The surface this binder covers is made of one face of a helix and a neighboring patch of strands and loops, with aromatic side chains alongside charged ones. It belongs to a DUF3168 domain-containing protein from Limosilactobacillus fermentum.

Target sequence: MSPELELYNLLYEGVTTKGYQVYDHLPLENETAPYPFVIVGDVTTAPAVYKDGYSGRYDVTLGIWGDGESRLKVSQIMESLVPFGQGFFATKNYYFQGRGASMQKRILADTSVPDTVLTHGVLEMVFQQV

The starting design, an 89-residue minibinder: DDEEEEIEKLIEEALEEVKEEFDEGDEDSLMVTLFKLVVKLAMEQGNVDFDPDDEDGDEEGIAFLFKITELLNKKGKKFIKALKKLLKQ

The two are predicted to dock like this:
């Protein structure tokens, strides 16, 4: 498998092992909204970052979603996930180092659903293949 | 728990290999080497088994690798510092 897919699978399983509900995309409105839940986003390669296009840098975003005004709960979940963006990780074929200094965290109010305010935590992580 | 003890045995085995084969490097280089060795030993001893023909079996292997990662992230620098101390004697 590609490094992107193996890193994605590692993170998906890691978040699942923490006991959170995990999805690869936002649930449809009529299917589920079991707040809180975590989205493991697509892994993005950044080949232009090192001019060679062969750097092995991978960007991943975790989304943490809570209902209503649940900023404290979303913050707590997000902090529990921070270690996934730090240190060394292995997949079947690859090794990664999480670049904790490049990690970014945000918590936003989301009003995209009519008459509903959601809390959206965004945890942006950067990995380098080692 | 039983998995943590298993992983600590793998780390001890990897430390012996690092001690025999590597110059004293900086801590980050030694941590990468130690981590790779622990994972290699885990695969060789059957603690982690990725079957390329069976994708459904990968979840247990990934979970074990995450346990290795957690333990090394928490304690790995202590292991490396202890090793460097011994090598200087």
């Amino acid at each position: 498998m590609s490094p992107e897919l193996e890193l994605y699978n590692l993170l998906y399983e890691g978040v699942t092992t923490k006991g959170y509900q995990v999805y690869d995309h936002l649930p449809l409105e009529n299917e589920t909204a079991p707040y809180p839940f975590v989205i493991v986003g697509d892994v993005t390669t950044a080949p232009a970052v090192y001019k060679d296009g062969y750097s092995g840098r991978y960007d991943v975003t975790l989304g943490i979603w809570g209902d209503g005004e649940s900023r404290l709960k979303v913050s707590q979940i997000m902090e529990s996930l921070v270690p996934f963006g730090q240190g060394f990780f292995a997949t079947k074929n690859y090794y990664f180092q999480g670049r904790g200094a490049s990690m970014q965290k945000r918590i936003l109010a989301d009003t995209s659903v009519p008459d509903t305010v959601l809390t959206h935590g965004v945890l942006e992580m950067v990995f380098q293949q080692v | 728990d039983d998995e943590e003890e298993e992983i600590e045995k793998l780390i001890e085995e990897a430390l012996e290999e690092v001690k025999e084969e590597f110059d004293e490097g900086d801590e980050d280089s030694l941590m990468v080497t130690l981590f790779k060795l622990v994972v290699k030993l885990a695969m060789e001893q059957g603690n982690v088994d990725f079957d390329p023909d069976d994708e459904d079996g990968d979840e247990e292997g990934i979970a074990f690798l995450f346990k290795i990662t957690e333990l090394l992230n928490k304690k790995g620098k202590k292991f490396i510092k202890a090793l460097k101390k011994l090598l200087k004697q």

All structures and binding effects here are inferred by computation, not observed in experiments.

At the start, the binder's second helix lays M31, V32, F35, K36 and V39 across the target's F88, F89, A90 and Y95. Its third helix sets I62 and F66 against the target helix, while T69 and N73 hydrogen bond to the target backbone. Each candidate is made from, and compared with, the best design so far.

## Positions 35 and 69

What does F35→Y/T69→N do? Predicted affinity rises. The binder's Y35 keeps the old ring's packing and adds a hydrogen bond to the backbone of target A90. N69 still bonds to the backbone of target F88 and also reaches that of Q86, although binder N73 loses its bond to F88. The new backbone bonds may explain the gain, and both mutations carry forward.

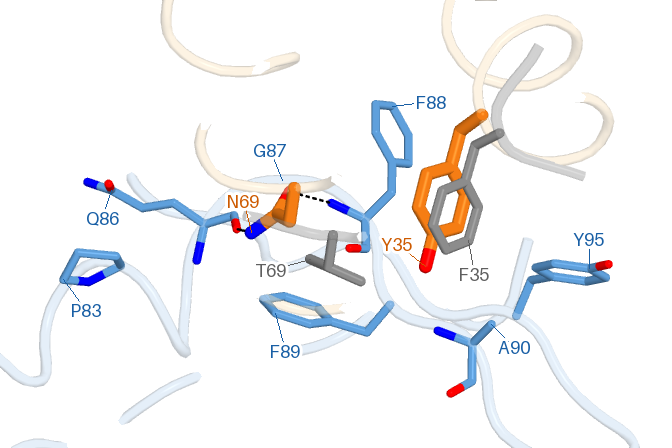
F35→Y/T69→N near target Q86, F88, A90 and Y95, with old side chains gray, new ones orange and target residues blue. Throughout, dashed lines are the polar contacts of just the one model drawn; the description keeps to bonds found in a majority of the models.

## Positions 50 and 65

How does F50→Q/L65→Q fare? It is predicted to be strongly deleterious. The binder's F50 lay against target A90, T91 and K92, and L65 grazed A90. The candidate cannot be placed reliably, perhaps because polar amides are poor substitutes for this hydrophobic packing.

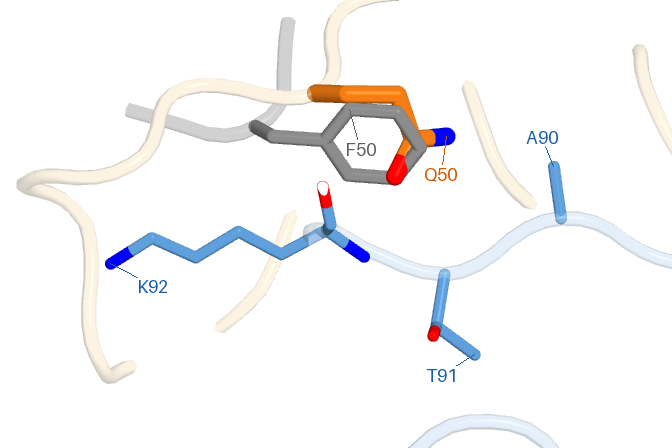
F50→Q beside target A90, T91 and K92.

## Positions 36, 39 and 62

What follows from K36→H/V39→Q/I62→L? Computed binding goes down sharply. Previously, binder K36 and V39 both met target Y95, and I62 met target E13. No dependable binding mode emerges now. Disturbed packing around the tyrosine is plausible, but the mutations cannot be judged separately.

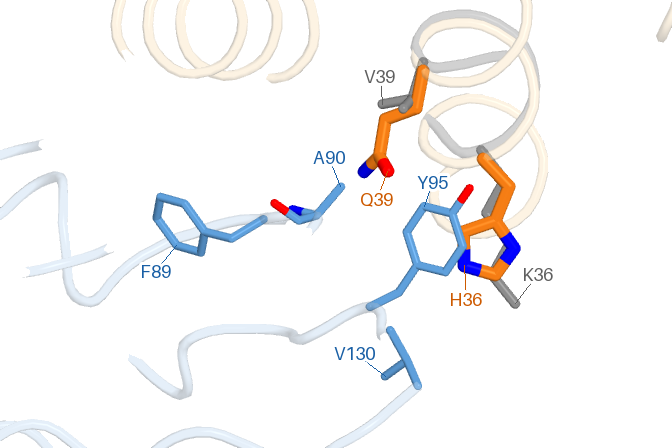
V39→Q and K36→H, overlaid on the earlier design's pose, near target A90, Y95 and V130.

## Positions 35 and 62

And Y35→F/I62→G? The pair is computed to be unfavorable, and its position on the target is uncertain. Phenylalanine lacks the hydroxyl that bonded to target A90, while glycine removes the side chain touching target E13 and tends to loosen helices. Either could contribute.

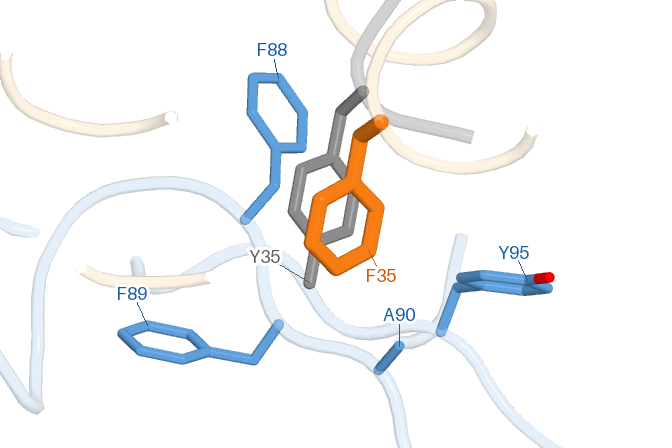
Y35→F among target F88, F89, A90 and Y95.

## Position 36

What does K36→Y do by itself? Predicted affinity falls steeply. The binder's lysine rested on target Y95, and with tyrosine there is no trustworthy model of the complex. A slender, flexible chain may fit beside that ring where a rigid aromatic cannot, or the positive charge may matter.

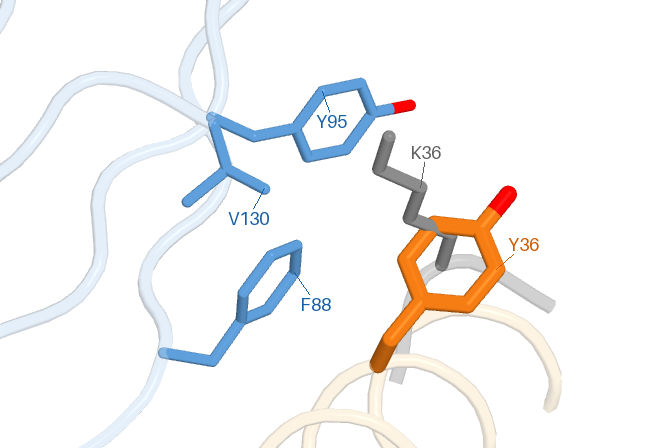
K36→Y near target F88, Y95 and V130.

## Positions 32, 52 and 59

Where does V32→W/P52→I/E59→H lead? It is predicted to be neutral and is not kept. W32 extends the valine's contact with target F88 to Y95 and V130, and H59 hydrogen bonds to target E13. However, binder M31 and V39 lose their packing, and I52 gives up a faint touch on target K92. The tryptophan may simply take over its neighbors' work.

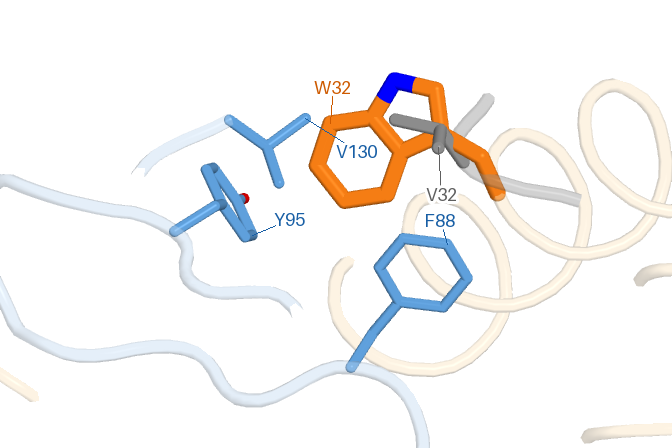
V32→W with target F88, Y95 and V130.

## Positions 28, 63 and 66

What comes of D28→Y/A63→Q/F66→Y? Computed binding stays about level, so none is retained. Binder position 28 now reaches target F88 and hydrogen bonds to Q97, Q63 settles against target T17, and Y66 adds a bond to the backbone of target L10. Polar groups must shed water to form such bonds, which may offset their benefit.

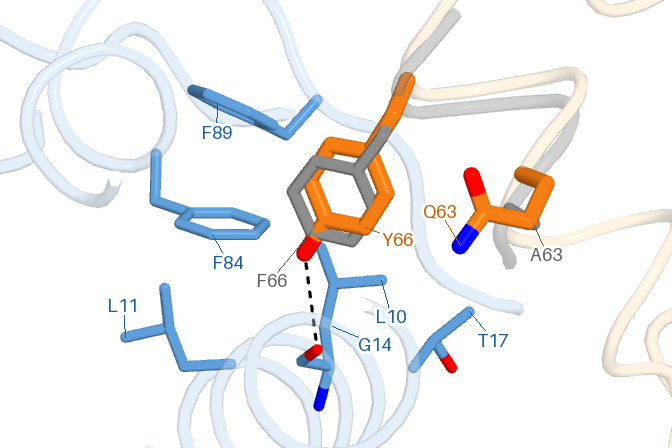
F66→Y and A63→Q near target L10, G14, T17, F84 and F89.

## Position 51

How does the loop mutation D51→P play out? It is computed to be favorable and joins the best design so far. The aspartate had no stable contact, and proline only brushes target K92. Nearby, though, binder D53 gains a salt bridge to K92 and contact with target M1. Proline restricts the backbone, so it may hold the loop in a shape that presents its neighbor.

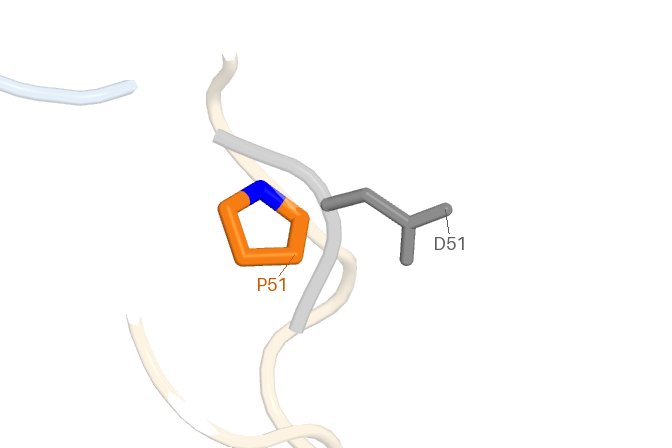
D51→P, with no target residue near enough to draw.

## Positions 57 and 77

What is the effect of G57→A/K77→R? Computed binding goes up, and both mutations stay. A57 meets target E13 where glycine made no lasting contact, and binder I62 gains packing against target L10. Position 77 remains off the interface. Alanine may also steady the third helix, though its share is not isolated.

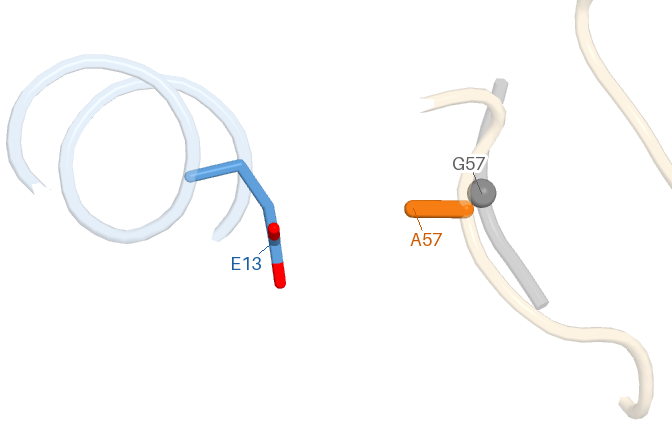
G57→A beside target E13.

## Positions 35, 61 and 66

What happens with Y35→L/G61→E/F66→L? The set is predicted to be beneficial and is carried forward. L35 loses the tyrosine's backbone hydrogen bonds but still contacts target F88, F89, A90 and Y95. L66 keeps target L10 and G14, exchanging F84 and F89 for E13, while E61 has no consistent partner.

The binder also shifts: its D28 now engages target F88 and Q97, and its E55 backbone bonds to target K92, while its V39 and F50 lose some packing. The smaller leucines may let the helices seat differently.

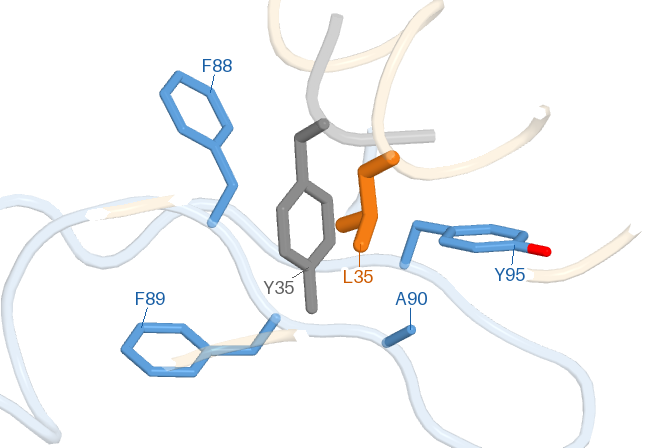
Y35→L among target F88, F89, A90 and Y95.

## Positions 59, 69 and 73

How about E59→I/N69→M/N73→Q? Predicted affinity falls a long way, with no reliable placement. The binder's E59 sat near the like-charged target E13, but any relief from removing it is outweighed. N69 and N73 were bonded to the target backbone at A90 and F88; methionine cannot replace an amide there, and glutamine may be too long.

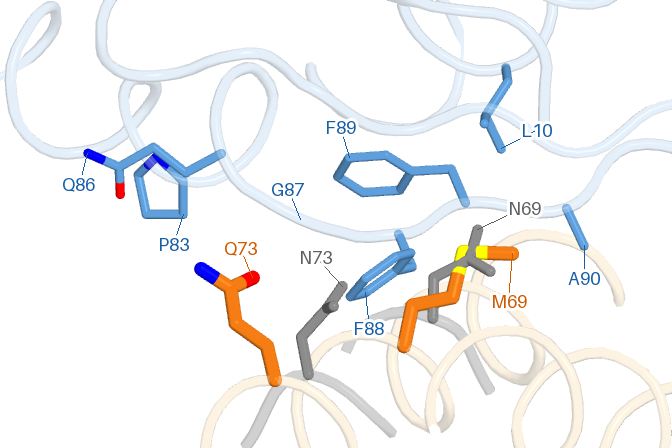
N69→M and N73→Q along target Q86, G87, F88, F89 and A90.

## Positions 51, 58 and 69

What does P51→D/D58→S/N69→S change? Predicted affinity hardly moves, and the candidate is set aside. S69 preserves the packing with target F89 and the backbone bond to A90, suggesting that a small polar residue suffices. Binder position 51 bonds to target K92 through its backbone either way, and position 58 stays unengaged.

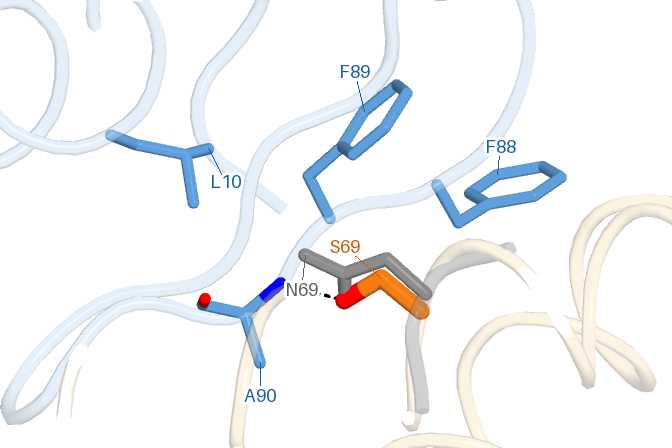
N69→S near target L10, F88, F89 and A90.

## Positions 59 and 73

Where does E59→S/N73→L leave the design? Computed binding goes down. S59 replaces a likely repulsion from target E13 with a hydrogen bond. But L73 only skims target G87 and F88, losing the asparagine's bond to the F88 backbone. That loss seems the likelier cause, although other contacts rearrange too.

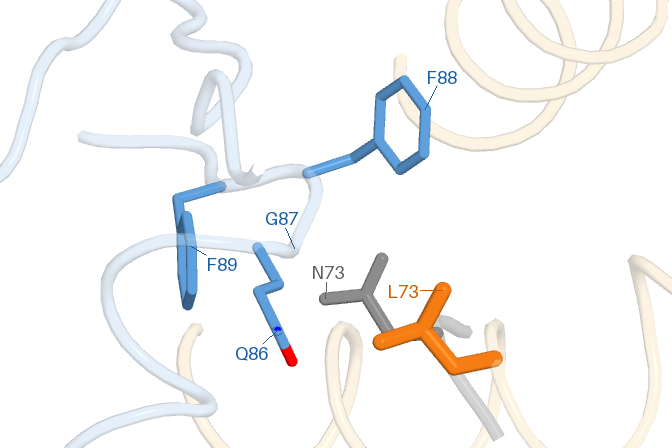
N73→L beside target Q86, G87, F88 and F89.

## Positions 28, 36 and 56

What of D28→L/K36→E/D56→N? It is computed to be highly unfavorable, leaving the bound arrangement unresolved. The binder's D28 had bonded to target Q97, K36 lay against target Y95, and D56 touched target M1. Leucine cannot make that hydrogen bond, and glutamate reverses the charge at an already sensitive position.

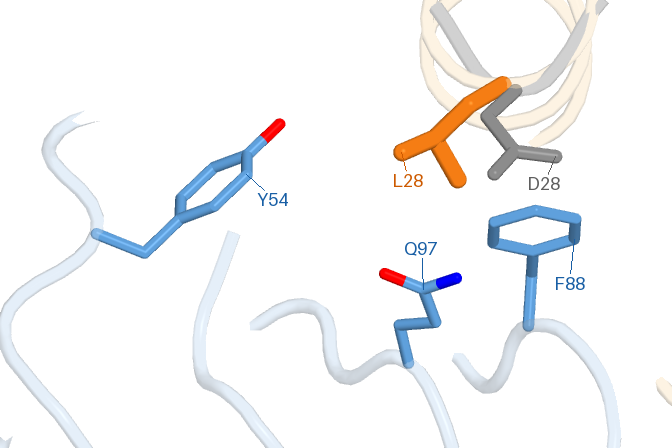
D28→L near target Y54, F88 and Q97.

## Positions 32, 35 and 65

How does V32→I/L35→A/L65→I turn out? Computed binding goes down by a wide margin. A35 retains only target F88, losing F89, A90 and Y95. Binder positions 28, 31 and 32 all lose F88, and I65 trades target T91 for glancing contacts. Alanine probably leaves a hollow, though the branched isoleucines may also fit poorly.

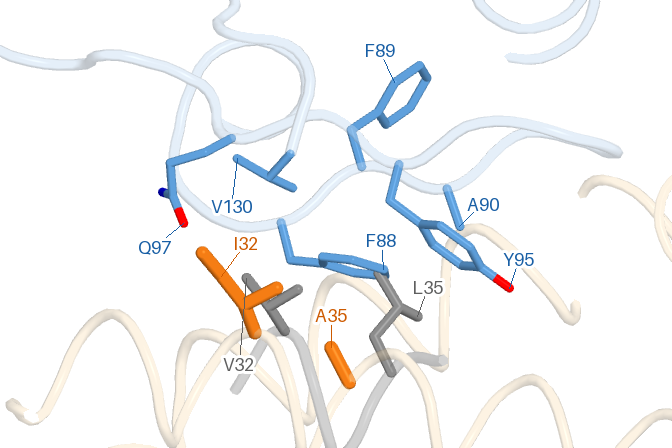
L35→A and V32→I with target F88, F89, A90, Y95 and V130.

## Positions 39, 57 and 69

What results from V39→T/A57→I/N69→E? The combination is predicted to be severely deleterious and yields no credible pose. The binder's V39 lightly touched target A90 and Y95, and A57 met target K92. N69 bonded to the target backbone, where glutamate would bring a charge and no side-chain hydrogen bond donor, a possible reason for the drop.

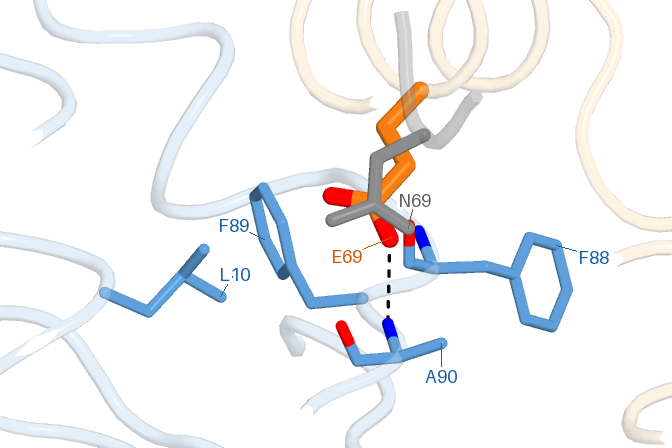
N69→E near target L10, F88, F89 and A90.

## Position 66

What does L66→N do alone? Predicted affinity falls sharply, and the new contacts cannot be assigned with confidence. The binder's leucine covered target L10, E13 and G14. Asparagine is similar in shape but polar, which suggests this spot needs a substantial nonpolar surface, as phenylalanine and tyrosine also supplied.

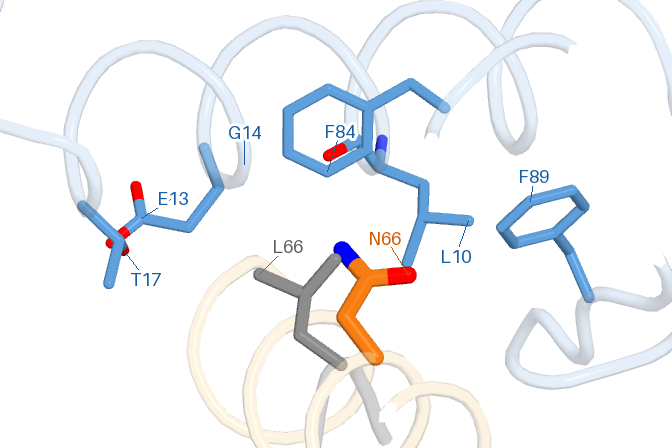
L66→N, overlaid on the earlier design's pose, near target L10, E13 and G14.

## Positions 28, 65 and 66

And D28→P/L65→R/L66→I? This candidate is computed to be very unfavorable, with no well-defined complex. Proline removes the group that bonded to target Q97, arginine puts a charge where leucine met target T91, and isoleucine changes the shape facing the target helix. Any of these could be responsible.

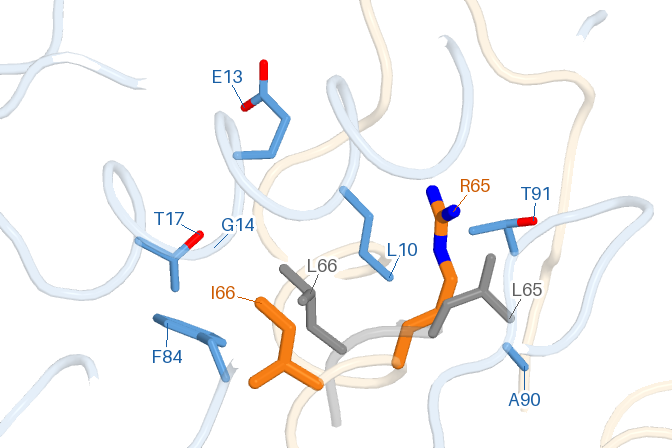
L66→I and L65→R near target L10, E13, G14, A90 and T91.

## Positions 30, 43 and 55

What does L30→N/M43→R/E55→D bring? Predicted affinity rises, and the mutations are kept. Where methionine only grazed target K92, R43 hydrogen bonds to its backbone, and binder E61 gains packing against the same lysine. D55 loses its predecessor's backbone bond to K92, and position 30 stays out of contact. Arginine's long reach plausibly helps, but it is not tested alone.

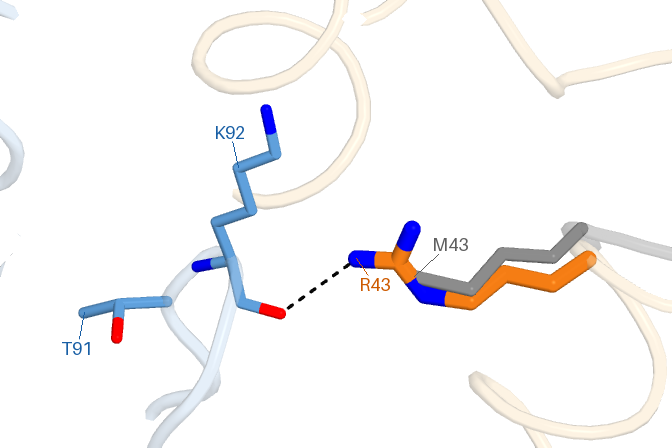
M43→R beside target T91 and K92.

## What the target wants

That last candidate is the overall best, with predicted binding far above the start and a confidently modelled interface. Relative to the start, it carries L30→N/F35→L/M43→R/D51→P/E55→D/G57→A/G61→E/F66→L/T69→N/K77→R.

Its sequence: DDEEEEIEKLIEEALEEVKEEFDEGDEDSNMVTLLKLVVKLAREQGNVDFPPDDDDADEEEIAFLLKINELLNKKGRKFIKALKKLLKQ

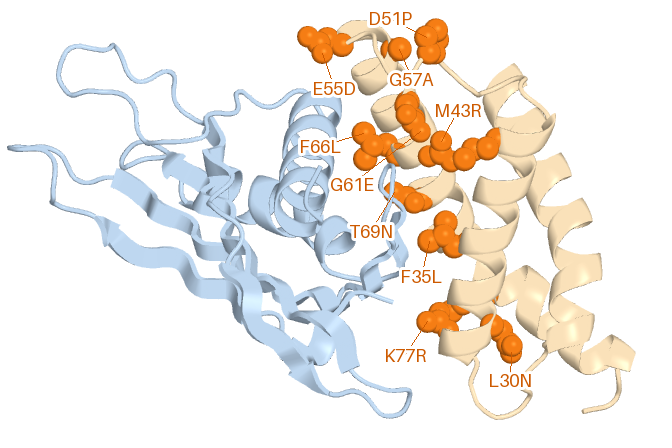
The final complex, with the target pale blue, the binder pale orange and side chains that differ from the start as orange spheres.

The predictions favor a hydrophobic center. Binder position 35 should be large enough to span target F88, F89, A90 and Y95, supported by the binder's M31, V32, K36 and V39. Binder I62 and L66 cover the target helix, with L65 against target A90 and T91. Leucine serves at both 35 and 66, so aromatic rings appear optional.

Around that center, they favor hydrogen bonds to the target backbone: asparagine or serine at binder position 69, asparagine at 73 and arginine at 43. The binder's D28 bonds to target Q97, its D58 and E61 form salt bridges with target K92, and proline at 51 may help shape the loop.

The clearest things to avoid in the binder are tyrosine at 36 and a small polar residue at 66, each predicted to be strongly deleterious alone. With less certainty, because other mutations came along, the predictions also disfavor alanine at 35, polar replacements at 39 and 65, and side chains at 69 or 73 that cannot donate a hydrogen bond.